# A nanobody against a Methylophaga NTF2 family protein

The starting nanobody lies across a helix, a strand and the adjoining loop of its target, a nuclear transport factor 2 (NTF2) family protein from Methylophaga. Every structure and binding effect described here comes from a computer prediction, not an experiment.

Target, possibly one domain of the protein: MINDIAQFVESWLTAWNQHDLPEIMSHYSDKLEIYSPMLIKLGITATGKLQGKPVIAEYWQQALIKFPDLHFKLSQVTVGVDCLAISYQSVLNLPATEIMFWDTTGQIYKVIACYGVDRENTL

Starting nanobody: QVQLQESGGGLVQAGGSLRLSCAASGSISSLLIMDWDRQAPGKQRELVATIYRNGRTFYADSVKGRFTISRDNAKNTVYLQMNSLKPEDTAVYYCNALVDLGGFYLKAYWGQGTQVTVSS

Numbering is sequential along each chain, not an antibody scheme. The binder's CDR3 pairs with the target strand, Leu106 and Ala108 forming backbone hydrogen bonds to target Val77 and Ser75. Binder Asp35 and Asp37 make salt bridges with target Lys73, while CDR1 and CDR2 meet the helical face from target Ala6 to Gln18. Each variant is built on, and compared with, the best design so far, called the template.

## 1. I33L and N96W

Binder Ile33 rests against target Leu13, and binder Asn96 against target Lys73. The variant ranks higher and becomes the template. Leu33 only brushes the target, but Trp96 reaches both Lys73 and Leu74, and binder Asp35 gains a hydrogen bond to target His71. The broad indole plausibly covers the loop's nonpolar atoms better than a small amide, though the two substitutions cannot be separated.

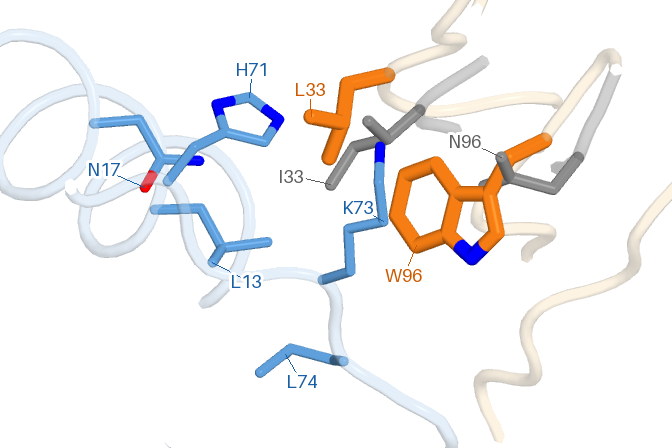
I33L and N96W near target Leu13, Asn17, His71, Lys73 and Leu74, with old side chains gray, new ones orange and target residues blue. These views use one predicted model apiece and draw its polar contacts as dashes; the text counts only contacts that most of the models share.

## 2. R56L and A108L

Binder Arg56 grazes target Thr14 and Gln18, while Ala108 sits against target Ser75 and pairs with its backbone. This variant ranks far lower, with no reliable placement on the target. A bulky leucine might crowd the strand pairing, or Leu56 might suit its polar surroundings poorly.

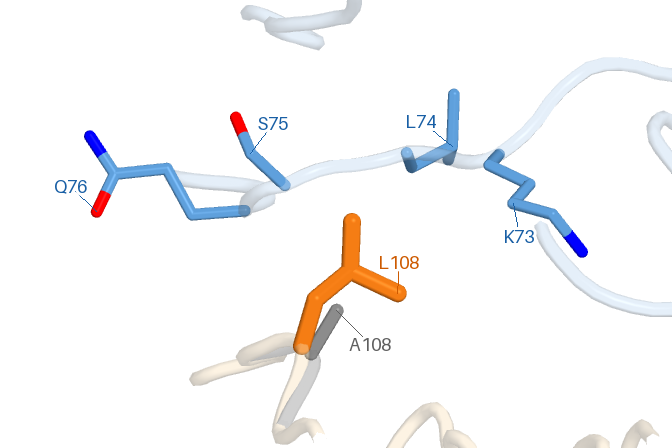
A108L near target Lys73, Leu74, Ser75 and Gln76, with the variant laid onto the template's pose.

## 3. T50Q and R53V

Binder Thr50 touches target His71, and Arg53 holds target Glu10 through a salt bridge and a backbone hydrogen bond. The modelled interaction gets much weaker, and the binding position becomes uncertain. Valine cannot replace the charge pair, and the longer glutamine may fit badly beside His71.

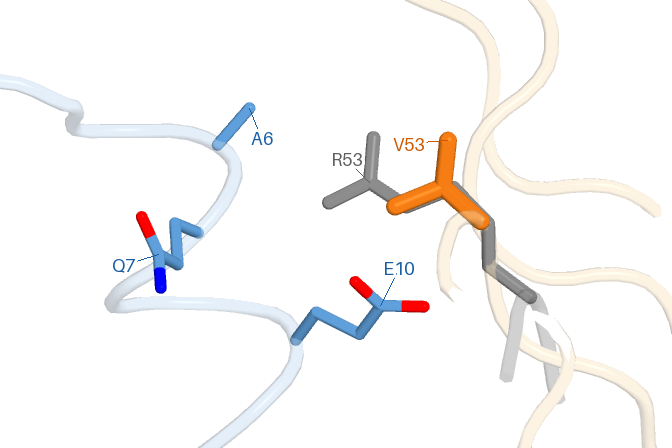
R53V near target Ala6, Gln7 and Glu10.

## 4. R56L and L98W

The marginal binder Arg56 changes again, now with Leu98, which leans on target Leu74. The ranking falls steeply, and no dependable pose emerges. Tryptophan may be too large for the space between helix and loop, but R56L, shared with variant 2, could account for both drops.

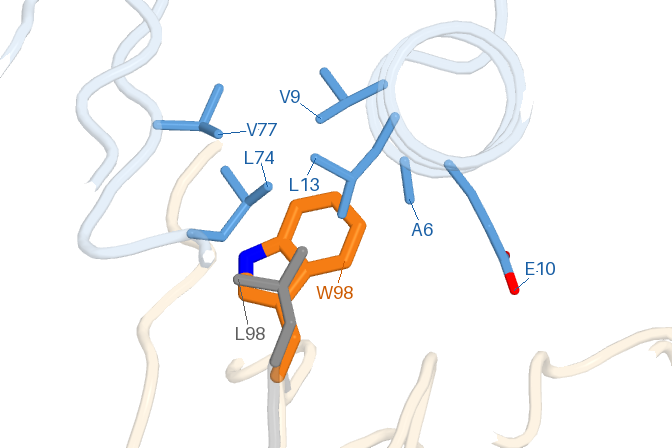
L98W near target Ala6, Val9, Glu10, Leu13, Leu74 and Val77.

## 5. L32G and W96T

Binder Leu32 contacts target Ala6, and Trp96 covers target Lys73 and Leu74. The result ranks far below the template and has no trustworthy pose. Both substitutions remove nonpolar surface, probably loosening the hold on helix and loop at once.

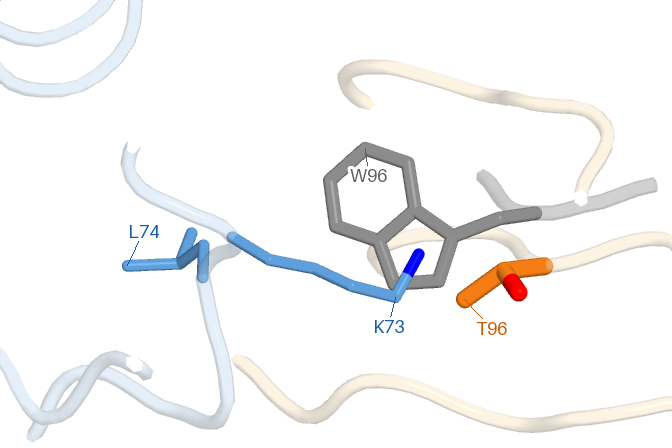
W96T near target Lys73 and Leu74.

## 6. R56S and Y105N

Binder Arg56 skims target Thr14 and Gln18, while Tyr105 lies over target Gln76 and Thr78 and hydrogen-bonds to Gln76. The modelled interaction gets weaker. Ser56 still grazes Gln18, but Asn105 keeps no consistent contact. Losing tyrosine's reach across the strand is the likelier cause.

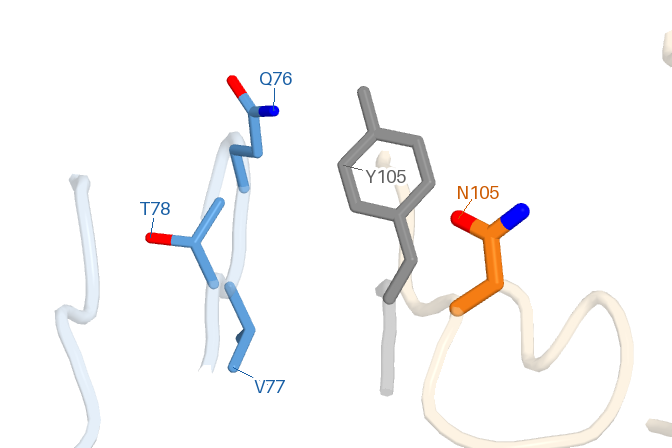
Y105N near target Gln76, Val77 and Thr78.

## 7. D35A and Y52F

Binder Asp35 hydrogen-bonds to target His71 and forms a salt bridge with Lys73, and binder Tyr52 touches target Thr14. The variant ranks much lower and cannot be placed with confidence. Alanine supports neither of aspartate's polar interactions, which seems more consequential than losing the tyrosine hydroxyl.

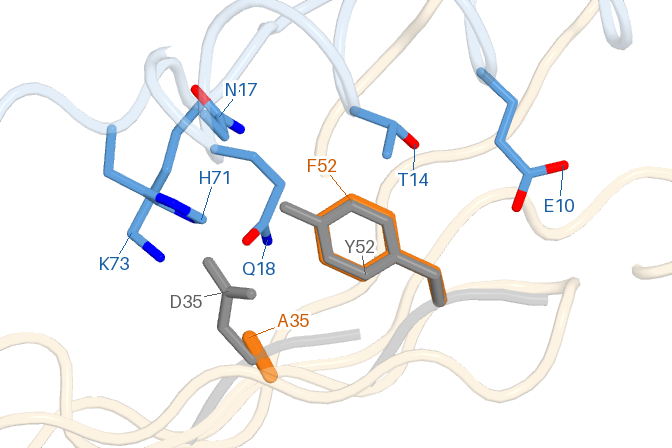
Y52F and D35A near target Glu10, Thr14, Asn17, Gln18, His71 and Lys73, with the variant laid onto the template's pose.

## 8. W96N and K107R

Binder Trp96, on target Lys73 and Leu74, reverts to asparagine, while Lys107, lightly touching target Ser75 and Gln76, becomes arginine. The pair ranks lower. Arg107 stays peripheral, and Asn96 hardly reaches Lys73. Binder Tyr52 gains a hydrogen bond to target Asn17, but binder Asp35 loses its bond to His71 and Trp110 leaves Lys73. Together with variant 1, this suggests that Trp96 helps seat the binder on the loop.

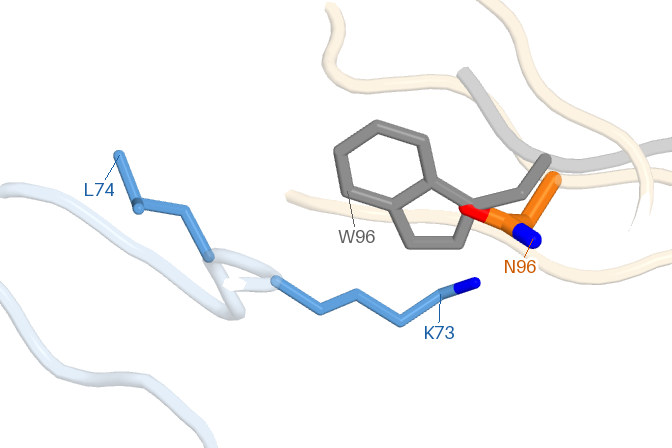
W96N near target Lys73 and Leu74.

## 9. L32F and Y52F

Binder Leu32 meets target Ala6, and Tyr52 meets target Thr14. The modelled interaction gets stronger, and this becomes the template. Phe32 spreads across Ala6, Val9 and Glu10 of the helix, and Phe52 moves onto Glu10. Binder Asn54 now hydrogen-bonds to Glu10, Phe58 reaches target Gln18 and Phe104 reaches Ala6, while the hydrogen bonds from binder Asp35 to His71 and Arg53 to Glu10 disappear.

Broader nonpolar coverage of the helix probably outweighs those losses. Since Y52F is tolerated here, D35A looks more responsible for the drop in variant 7.

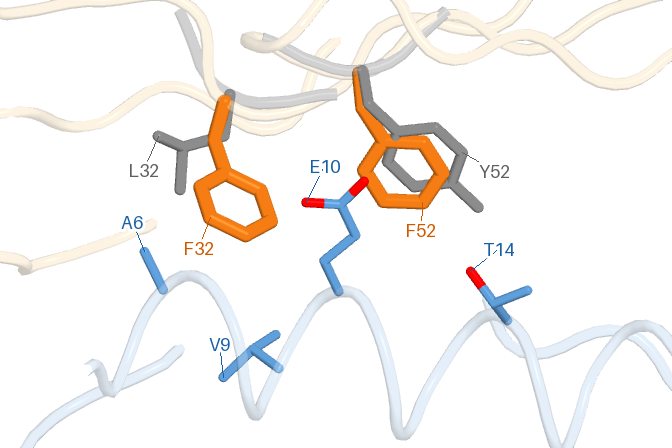
Y52F and L32F near target Ala6, Val9, Glu10 and Thr14, with the old binder laid onto the new pose.

## 10. F52S and L98Q

Binder Phe52 lies against target Glu10, and Leu98 against target Leu74. This combination ranks far lower. Ser52 still touches Glu10, and Gln98 keeps Leu74 while adding a hydrogen bond to the backbone of target Ala6. However, binder Phe32 leaves target Val9, Phe104 leaves Ile5, and Asn54 loses its bond to Glu10. A new hydrogen bond apparently does not repay the loss of hydrophobic packing.

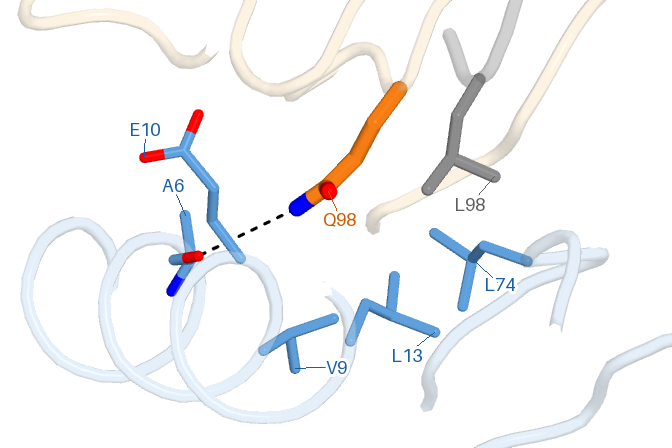
L98Q near target Ala6, Val9, Glu10, Leu13 and Leu74.

## 11. R56Y and A108N

Binder Arg56 now only brushes target Thr14, and Ala108 still pairs with target Ser75. The modelled interaction weakens. Yet Tyr56 settles against Thr14 and hydrogen-bonds to target Gln18, and Asn108 preserves the backbone pairing. The contacts do not explain the decline.

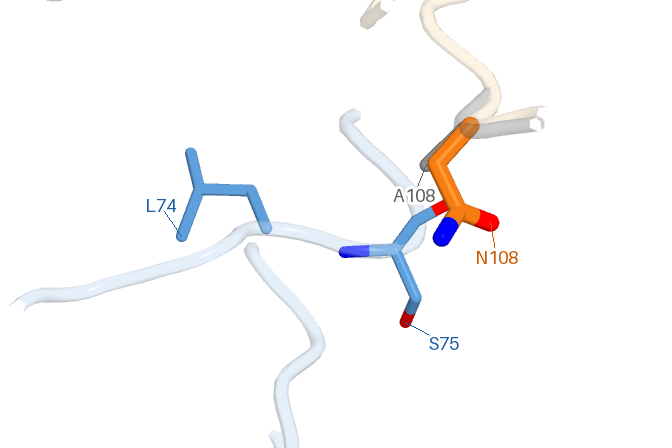
A108N near target Leu74 and Ser75.

## 12. F32L and R53K

Binder Phe32 spans target Ala6, Val9 and Glu10, while Arg53 just skims target Asp4, Ala6 and Gln7. The variant drops far down the ranking, without a credible pose. Lysine keeps the charge at a peripheral position, so the missing ring at 32 is the stronger suspect. Earlier templates managed with Leu32, but they also had Tyr52.

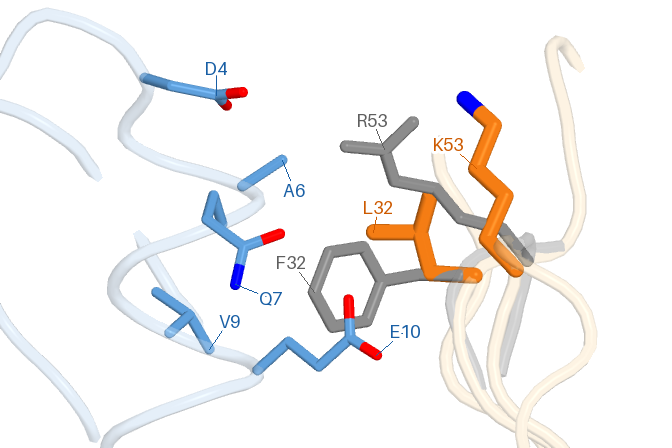
F32L and R53K near target Asp4, Ala6, Gln7, Val9 and Glu10, with the variant laid onto the template's pose.

## 13. F52H and K107S

Binder Phe52 contacts target Glu10, and Lys107 grazes target Ser75 and Gln76. The modelled interaction is much weaker. His52 shifts to target Leu13, binder Asn54 draws closer to Glu10, and Ser107 stays marginal. A smaller, more polar ring may sit less well on the helix, although losing the lysine could also matter.

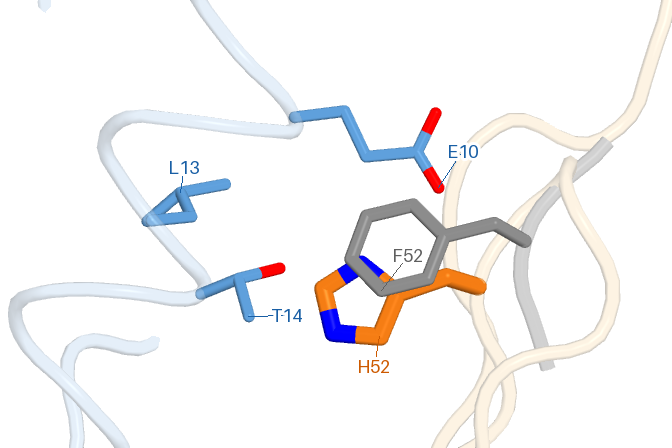
F52H near target Glu10, Leu13 and Thr14.

## 14. F32W and F52Y

Binder Phe32 and Phe52 both touch target Glu10, with Phe32 also on Ala6 and Val9. Enlarging them gives a far lower rank and leaves the pose unresolved. Tyr52 was acceptable beside Leu32, so the indole, alone or combined with the restored hydroxyl, may overfill the space.

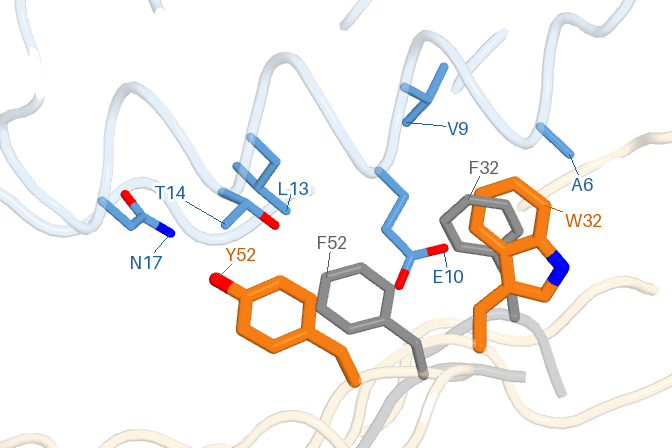
F32W and F52Y near target Ala6, Val9, Glu10, Leu13, Thr14 and Asn17.

## 15. L33I and N54G

Binder Leu33 lightly touches target Leu13, and Asn54 hydrogen-bonds to target Glu10. The variant ranks higher, and both substitutions are kept. Ile33 remains marginal and Gly54 has no lasting contact, while binder Phe104 gains target Ile2. Glycine may let the CDR2 turn relax, but the contacts offer no clear explanation.

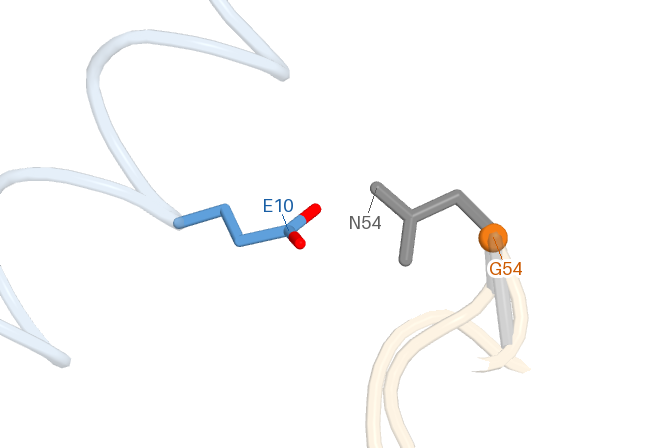
N54G near target Glu10.

## The resulting design

Variant 15 is the best overall. It ranks far higher than the start, with a moderately confident predicted interface, and carries L32F, Y52F, N54G and N96W, position 33 having returned to isoleucine.

Final nanobody: QVQLQESGGGLVQAGGSLRLSCAASGSISSLFIMDWDRQAPGKQRELVATIFRGGRTFYADSVKGRFTISRDNAKNTVYLQMNSLKPEDTAVYYCWALVDLGGFYLKAYWGQGTQVTVSS

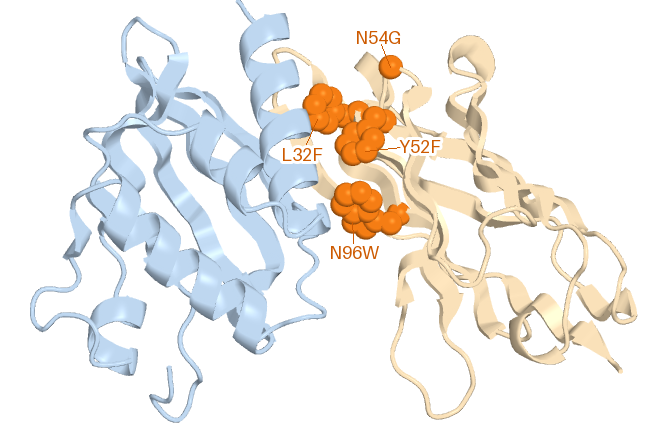
The final complex, with the target pale blue, the binder pale orange and side chains that differ from the start as orange spheres.

## What this target wants

Because substitutions came in pairs, individual preferences are inferences. On the target helix, the predictions favor phenylalanine at binder 32, over Ala6 and Val9, and at binder 52, against Glu10. Binder Phe104, never varied, fills a hydrophobic patch formed by target Ile2, Ile5, Ala6, Val9, Val77 and Val79.

At the target loop, they favor keeping acidic binder Asp35 and Asp37 beside Lys73, with a large aromatic at 96 and leucine at 98 against target Leu74. Along the strand, they favor preserving the backbone pairing of binder Leu106 and Ala108, a small side chain at 108, and Tyr105 over target Gln76 and Thr78.

The predictions disfavor pairs that shrink these aromatics, make 52 or 98 polar, remove the charge at 35, or put tryptophan at 32 or 98. Every variant replacing Arg56 also ranks lower, despite its slight contact. Extra hydrogen bonds are a poor guide here: lower-ranked variants gain them, while the best design gives one up.